# Nanobody variants against PqqD

The target is coenzyme PQQ synthesis protein D (PqqD).

Target sequence: MENMSKSSRVVVAEDVVSCDLAGEAAILDLKEGIYYGLNPVGARIWNLLQEPTTVDEILKVLLEEYDVELEECRRDVCDLIKELSDNGLILVS

Starting nanobody, numbered sequentially rather than by an antibody scheme: QLQLVESGGGLVQAGGSMRLSCAASRNVPVPSWGWHRQAPGKQRELVAKIRRLVTEYADSVKGRFTISRDNTKNTVYLQMNSLKVEDTAVYYCAAVLRETGEEYWGQGTQVTVSS

Folding the sequences together gives this model.
């Protein structure tokens, strides 16, 4: 269960380099030499993370904009948030 | 017991292309696939990883290699273009099953790039 993610605020970390391209996004982790590519849904989540937000707020936006099932969407969002956090690309408070 | 079977490796000239494939022995959901490689005398390193919303590439292969998957065949691929001698390595397929962290590895396939 992703119990900490529901109330936690998340936002992109300082000094993270990223760019948007045709509805997708790229993130460059210069310290680890890793390039992340986000598909359109992932890029949308990344864009929402430019301002402090919560998983529930992200879910509300995605459910309005995409034809997705809630539980699958929650799982995908939480998985992405965990990946970004583990790599120091976002801050969790 | 999940087995991963790599194929597609071999000898190729610098500047050439090669496609690696890796198939899972059972039809189970695999949320994360990866390709790693190990050159002689070096540590194994991540080459590429694919999940539902995100792909990752080592900087050394970005723009030259493409990871992809076919969920109907439980298969992951690595398309390697513009190959360089320094890409010579044993390439390993990996699958990570869920949050338990269960990792499965293939036996490896040799890729040799000659100048």
């Amino acid at each position: 269960m992703e119990n900490m993610s529901k109330s936690s605020r998340v936002v992109v970390a300082e000094d993270v380099v990223s760019c948007d391209l045709a509805g997708e996004a790229a993130i460059l982790d210069l310290k680890e030499g890793i390039y992340y590519g986000l598909n359109p849904v992932g890029a949308r989540i990344w864009n929402l993370l430019q301002e402090p937000t919560t998983v529930d707020e992200i879910l509300k936006v995605l459910l309005e904009e995409y034809d997705v099932e809630l539980e699958e969407c929650r799982r995908d969002v939480c998985d992405l948030i965990k990946e970004l956090s583990d790599n120091g690309l976002i801050l969790v408070s | 017991q999940l087995q991963l079977v790599e194929s597609g490796g071999g000898l190729v000239q610098a500047g050439g292309s090669m496609r690696l494939s890796c198939a899972a022995s059972r039809n189970v959901p695999v949320p994360s696939w990866g390709w790693h490689r190990q050159a002689p005398g070096k540590q194994r390193e991540l080459v590429a990883k694919i999940r539902r919303l995100v792909t990752e590439y080592a900087d050394s292969v970005k723009g030259r290699f493409t990871i992809s998957r076919d969920n109907t065949k439980n298969t992951v691929y690595l398309q390697m273009n513009s190959l360089k001698v320094e890409d010579t390595a044993v390439y390993y397929c990996a699958a990570v099953l869920r949050e338990t962290g269960e990792e499965y590895w293939g036996q490896g396939t040799q890729v040799t790039v000659s100048s």

All structures and effects on binding here come from a prediction model, so they are presumably sensible estimates, but none has been measured.

## The CDR2 contacts and CDR3

Binder Thr55 makes a backbone-to-backbone hydrogen bond with target Gly37. What does p.Thr55Asn do?

Prediction: The design is a poorer predicted binder than the start. The model cannot place it reliably on the target, so contacts offer no explanation.

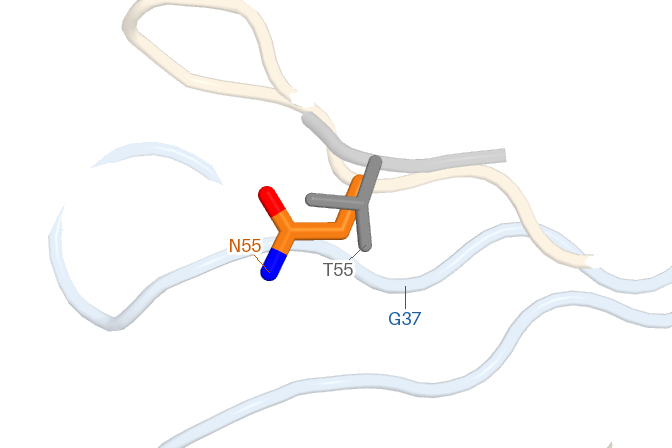
The change p.Thr55Asn beside target Gly37, with the old side chain gray, the new one orange and the target blue. Throughout, dashed lines are the polar contacts of just the one model drawn; the text goes by what most predictions agree on, which may be fewer bonds.

Binder Leu53 bonds to the backbone of target Asn39 and rests against Val41, Gly42, Asp76 and Leu80. How does p.Leu53Met fare?

Prediction: Methionine gives a poorer predicted binder than the start, with no dependable pose. It is also hydrophobic, but its flexible chain may fill this site less firmly.

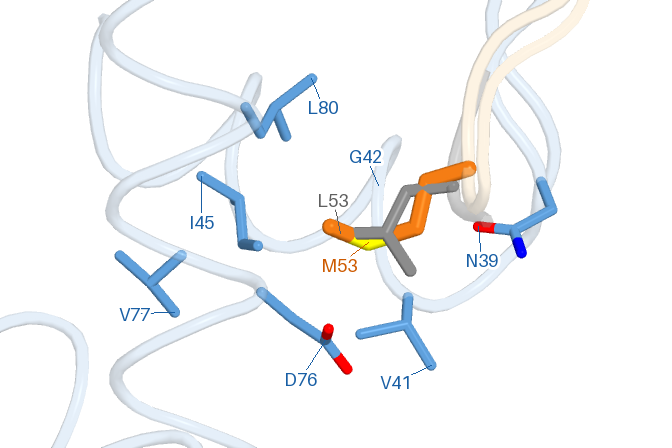
The change p.Leu53Met among target Asn39, Val41, Gly42, Asp76 and Leu80.

Binder Arg52 forms salt bridges with target Glu72 and Asp76, plus a backbone hydrogen bond to Asn39. What follows from p.Arg52Tyr?

Prediction: This is a poorer predicted binder than the start. Its placement is uncertain, but losing a positive charge beside acidic residues is a likely cost.

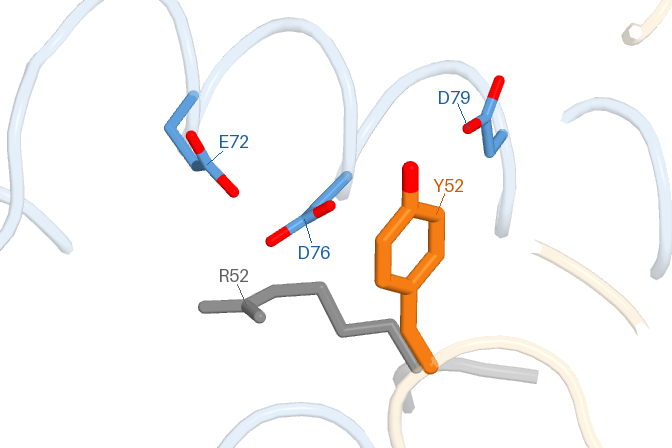
The change p.Arg52Tyr, overlaid on the earlier pose, near target Glu72, Asp76 and Asp79.

Binder Arg52 pairs with target Glu72 and Asp76, while CDR3's Arg98 pairs with target Asp79, close to Arg75. What if p.Arg52Thr and p.Arg98Gly come together?

Prediction: The pair makes a poorer predicted binder than the start, without a reliable pose. Each change removes a potentially useful charge, and their effects cannot be separated.

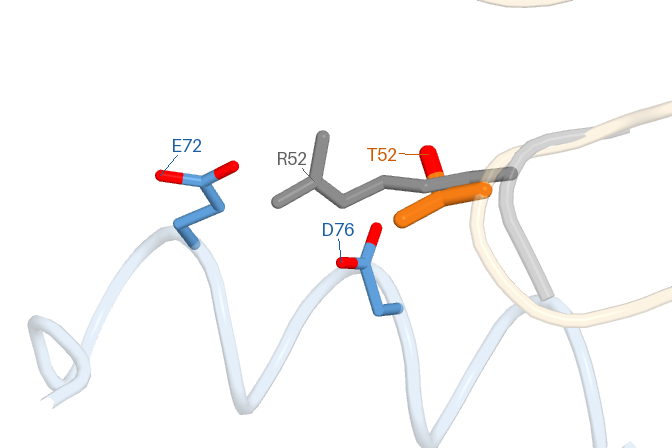
The change p.Arg52Thr with target Glu72 and Asp76.

Binder Leu53 touches target Val41, Gly42, Asp76 and Leu80. What does an aromatic ring, p.Leu53Phe, do there?

Prediction: Predicted binding is about the same, and the start remains the best design so far. The ring reaches target Ile45 and Val77 but leaves Leu80, while binder Arg52 loses its bridge to target Glu72. Gains and losses may cancel.

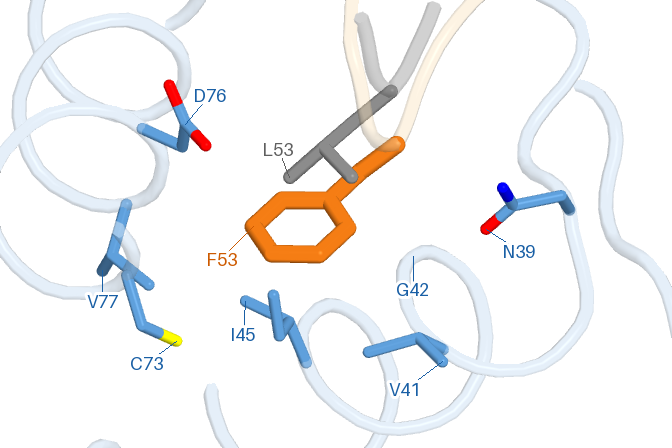
The change p.Leu53Phe among target Val41, Gly42, Ile45, Asp76 and Val77.

Binder Arg52 reaches target Glu72 and Asp76. How does a short polar side chain, p.Arg52Ser, compare?

Prediction: It yields a poorer predicted binder than the start. No trustworthy pose emerges, but serine presumably lacks the charge and reach to engage those acids.

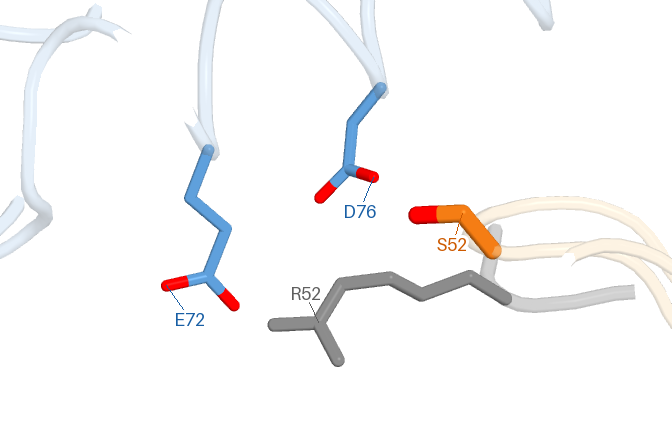
The change p.Arg52Ser near target Glu72 and Asp76.

Binder Leu53 lies against target Val41, Gly42, Asp76 and Leu80. What happens with p.Leu53Asp?

Prediction: The result is a poorer predicted binder than the start, and its pose is unresolved. A carboxylate is probably costly to bury among hydrophobic groups, especially beside target Asp76.

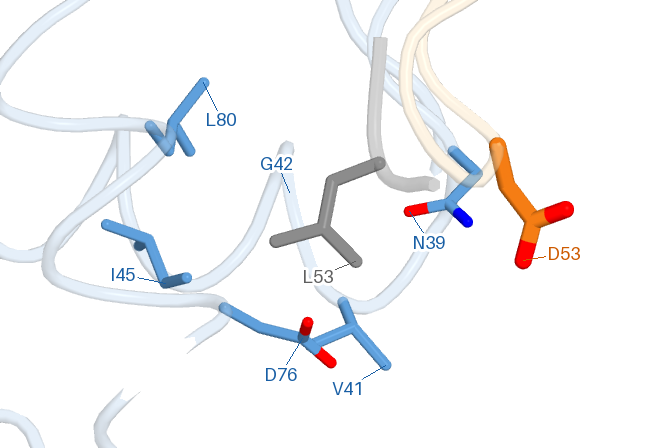
The change p.Leu53Asp, overlaid on the earlier pose, among target Val41, Gly42, Asp76 and Leu80.

Binder Val54 nestles against target Tyr36, Leu38 and Leu80. What is the effect of p.Val54Asn?

Prediction: Compared with the start, this is a poorer predicted binder. The model settles on no clear pose; an amide may give up water here without finding hydrogen-bond partners.

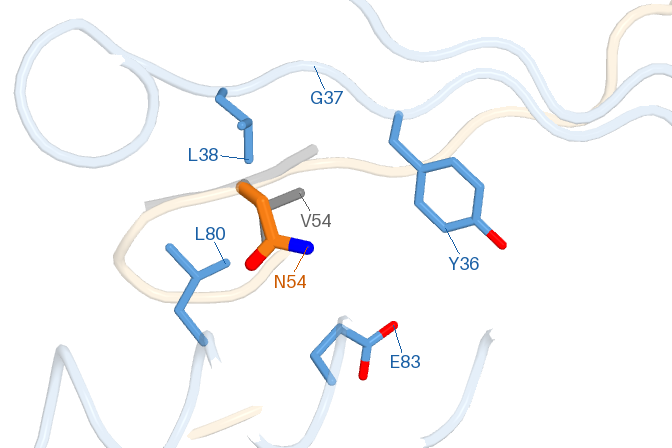
The change p.Val54Asn with target Tyr36, Leu38, Leu80 and Glu83.

## Around target Glu83 and the neighbouring strand

Binder Arg51 lies against target Glu83 and forms a salt bridge with it. What does p.Arg51Ser do?

Prediction: This far better predicted binder replaces the start as the best design so far. Ser51 makes no lasting target contact, while binder Lys49 gains a salt bridge to target Glu83. Arginine may have been too bulky here despite its complementary charge.

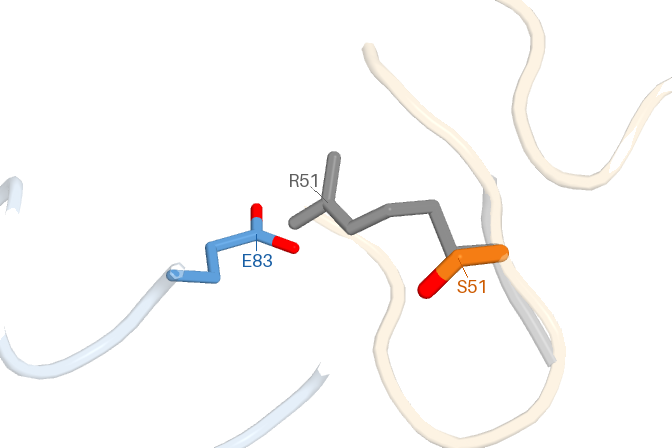
The change p.Arg51Ser beside target Glu83.

Binder Ser51 has no stable target partner, and Arg52 bridges to target Glu72 and Asp76. How do p.Ser51Tyr and p.Arg52Lys fare together?

Prediction: They give a far poorer predicted binder than the best design so far, with no reliable placement. Tyrosine may crowd position 51, but this design alone cannot assign the loss to either change.

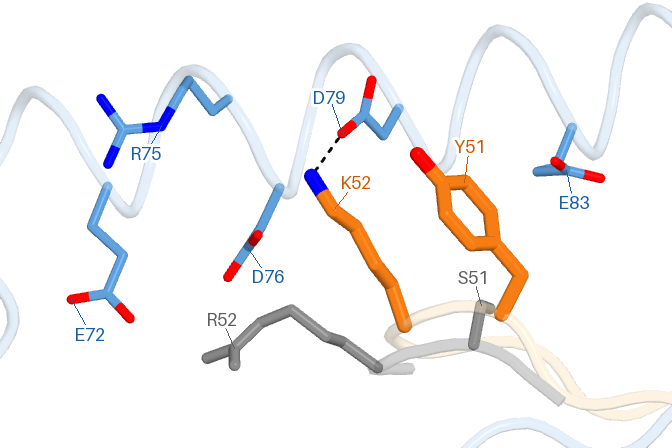
The changes p.Ser51Tyr and p.Arg52Lys near target Glu72, Asp76, Asp79 and Glu83.

Binder Thr55 pairs with target Gly37 through the backbone. What if p.Thr55Val swaps its hydroxyl for a methyl group?

Prediction: The design is a far poorer predicted binder than the best so far. Valine keeps the backbone bond and also presses against Gly37, so the contacts do not explain the drop. The hydroxyl may matter in a way they do not show.

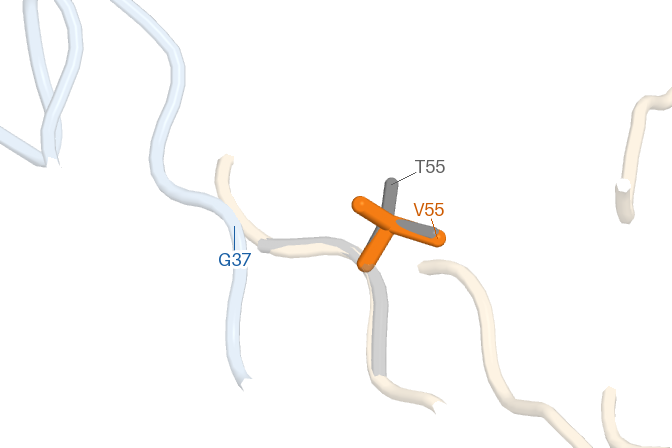
The change p.Thr55Val beside target Gly37.

Binder Pro31, in CDR1, has no consistent target contact, while binder Glu56 touches target Tyr36 and sits near the like-charged Glu83. What comes of p.Pro31Leu with p.Glu56Gln?

Prediction: Together they make a better predicted binder, and both are carried forward. Leu31 touches target Asp79, and Gln56 keeps its Tyr36 contact while hydrogen-bonding to Glu83. That glutamate also gains contacts with binder Ser51 and Val54 and loses its bridge to binder Lys49; Val54 leaves target Tyr36 and Leu80. Relieved repulsion, added packing or both may be responsible.

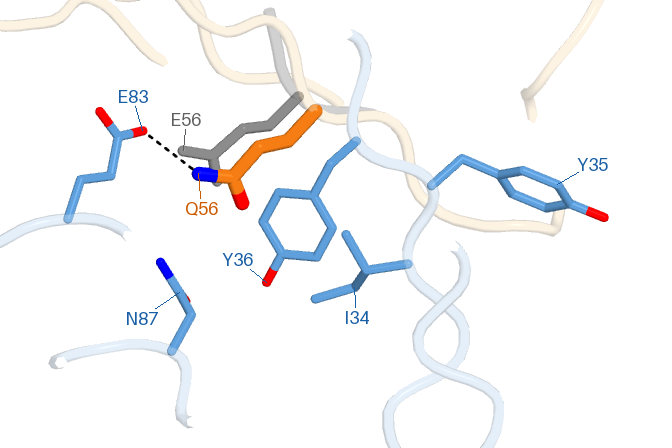
The change p.Glu56Gln with target Ile34, Tyr36, Glu83 and Asn87.

## The acidic helix and the strand edge

Binder Arg52 bridges to target Glu72 and Asp76 and makes a backbone hydrogen bond to Asn39. What does p.Arg52Lys do alone?

Prediction: Lysine gives a better predicted binder, now the best design so far. It keeps the same contacts, while binder Asp59 loses its hydrogen bond and packing with target Tyr35, so the gain is unexplained. The result casts suspicion on binder Tyr51 in the earlier pair, although the background has since changed.

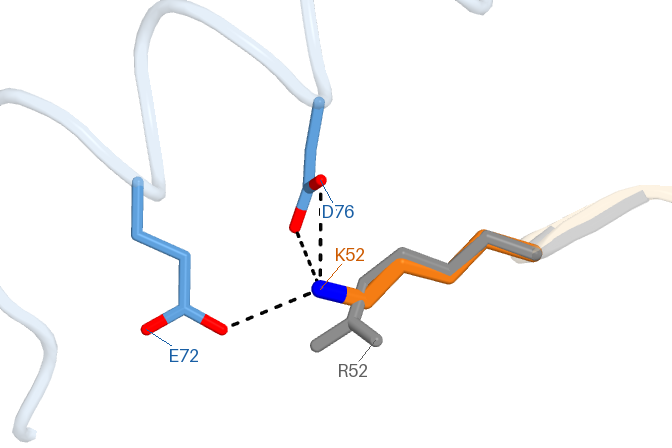
The change p.Arg52Lys with target Glu72 and Asp76.

Binder Thr55 bonds to the backbone of target Gly37, and binder Arg98 leans on target Arg75 while bridging to Asp79. What about p.Thr55Ser with p.Arg98Lys?

Prediction: Against the best design so far, this is a far poorer predicted binder. Ser55 keeps the backbone bond, but Lys98 loses the bridge and stays near the positive Arg75. Binder Gln56 trades its bond to target Glu83 for contact with Ile34. Either change could contribute.

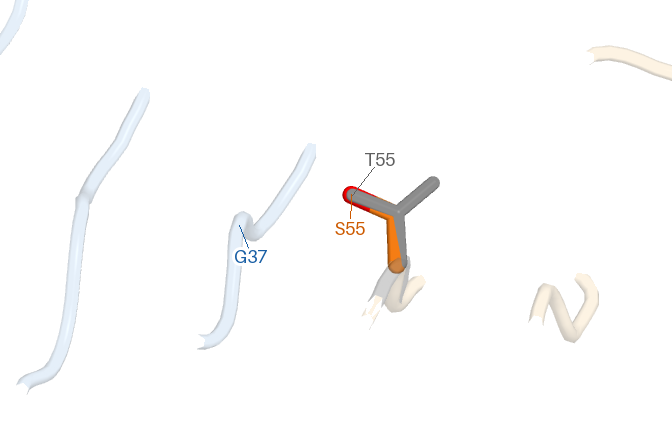
The change p.Thr55Ser beside target Gly37.

Binder Ser51 hydrogen-bonds to target Glu83. What does the extra methyl group of p.Ser51Thr bring?

Prediction: A poorer predicted binder results, so serine stays. Thr51 keeps the bond and presses against Glu83, but binder Gln56 loses its own bond there and touches target Ile34. Binder Asp59 also loses packing with target Gly33. Even a little added bulk may disturb the neighbours.

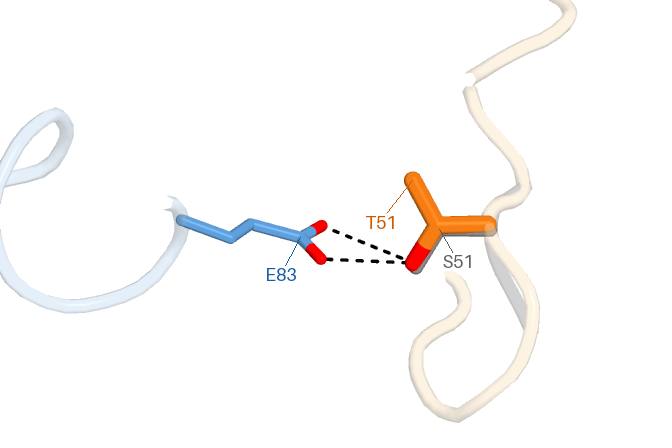
The change p.Ser51Thr beside target Glu83.

Binder Arg98 lies along target Arg75 and pairs with Asp79. How does p.Arg98Asn compare?

Prediction: It is a poorer predicted binder than the best design so far. Asn98 holds no persistent target contact, suggesting that arginine's salt bridge and packing outweigh any repulsion from Arg75.

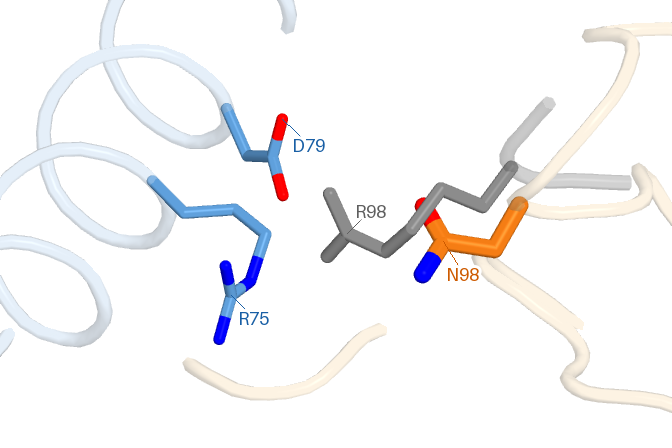
The change p.Arg98Asn near target Arg75 and Asp79.

Binder Ser51 bonds to target Glu83, and binder Leu53 touches target Asn39, Val41, Gly42 and Leu80. What follows from p.Ser51Arg with p.Leu53Asn?

Prediction: The combination is a far poorer predicted binder than the best design so far. Binder Arg51 and Lys49 both bridge to target Glu83, and binder Val54 shifts from Glu83 to Leu80. Asn53 adds a hydrogen bond to target Asn39 but loses Gly42 and Leu80. The new polar contacts probably cannot offset bulk at 51, reduced hydrophobic packing at 53, or both.

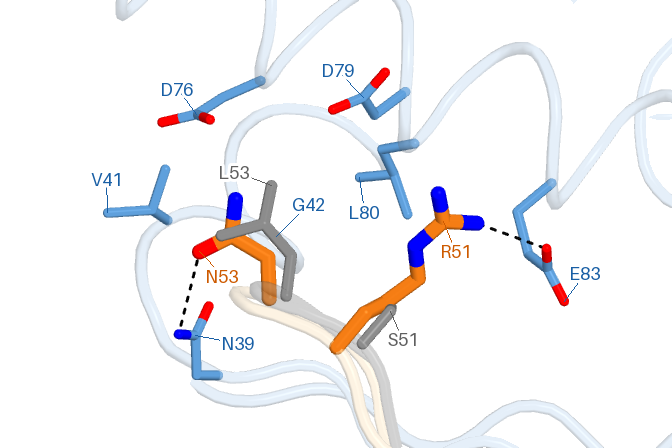
The changes p.Ser51Arg and p.Leu53Asn among target Asn39, Val41, Gly42, Leu80 and Glu83.

Binder Leu31 rests on target Asp79, and binder Lys52 pairs with target Glu72 and Asp76. What do p.Leu31Asp and p.Lys52Val do together?

Prediction: They make a far poorer predicted binder, and neither is kept. Asp31 puts a negative charge near target Asp79, and Val52 retains only the backbone bond to target Asn39. Binder Arg98 picks up a bridge to Asp76, but both changes plausibly worsen the charge match with this helix.

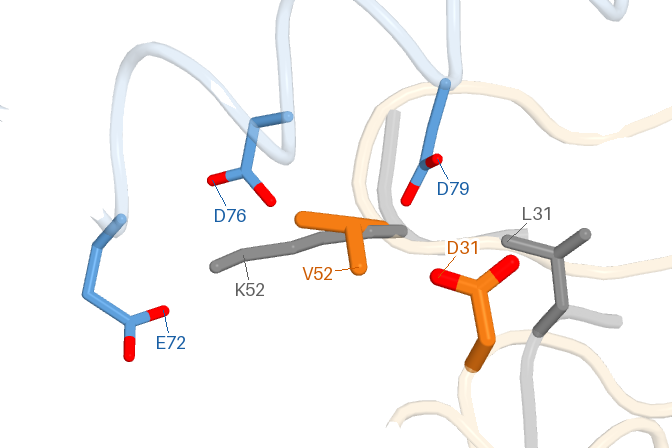
The changes p.Leu31Asp and p.Lys52Val near target Glu72, Asp76 and Asp79.

Binder Thr55 meets target Gly37 backbone to backbone. What happens when p.Thr55Ala trims its side chain?

Prediction: Alanine makes a poorer predicted binder than the best design so far. The backbone bond survives and binder Val54 gains contact with target Leu80, but binder Gln56 loses its bond to target Glu83. Threonine's branching and hydroxyl together may help hold this strand in shape.

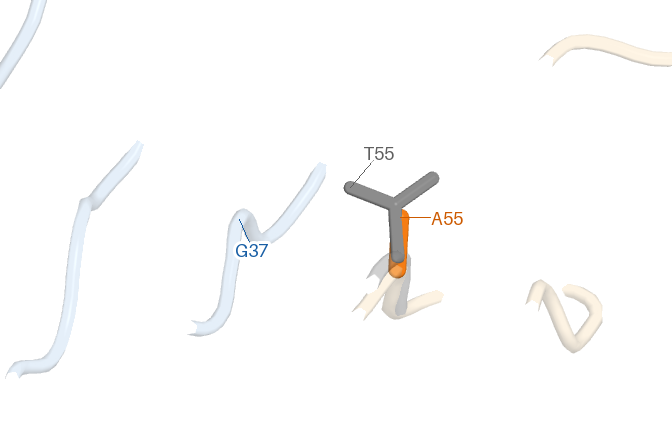
The change p.Thr55Ala beside target Gly37.

## The whole interface

The best design overall carries p.Pro31Leu, p.Arg51Ser, p.Arg52Lys and p.Glu56Gln. It is a far better predicted binder than the start, and its interface is modelled with confidence.

Final sequence: QLQLVESGGGLVQAGGSMRLSCAASRNVPVLSWGWHRQAPGKQRELVAKISKLVTQYADSVKGRFTISRDNTKNTVYLQMNSLKVEDTAVYYCAAVLRETGEEYWGQGTQVTVSS

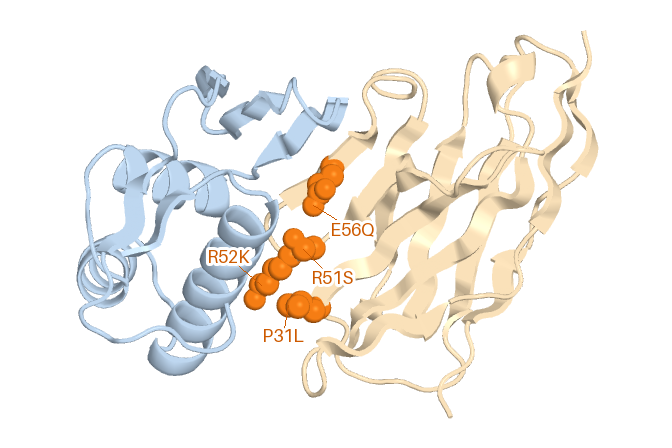
The final complex, with the target pale blue, the binder pale orange and side chains that differ from the start as orange spheres.

The predictions favor a binder whose CDR2 runs along the target's strand edge, with binder Leu53, Thr55, Tyr57 and framework Asp59 bonding to the backbones of target Asn39, Gly37, Tyr35 and Gly33. Side chains still matter along this stretch. Threonine is preferred at 55 over everything tried, and valine at 54 over asparagine. Position 53 suits leucine or phenylalanine, but not methionine.

Facing the target's acidic helix, they favor positive charge at particular binder positions: lysine at 52, ahead of arginine, for target Glu72 and Asp76, and arginine at 98 for target Asp79. Around target Glu83 they favor neutral hydrogen-bond partners, a small serine at 51 and glutamine at 56, although Gln56 was tested only together with the binder's Leu31.

The predictions argue against bulk at binder position 51, polar or acidic replacements at 53 and 54, and loss of charge at 52 or 98. Acidic side chains near target Asp79 or Glu83 are probably also best avoided.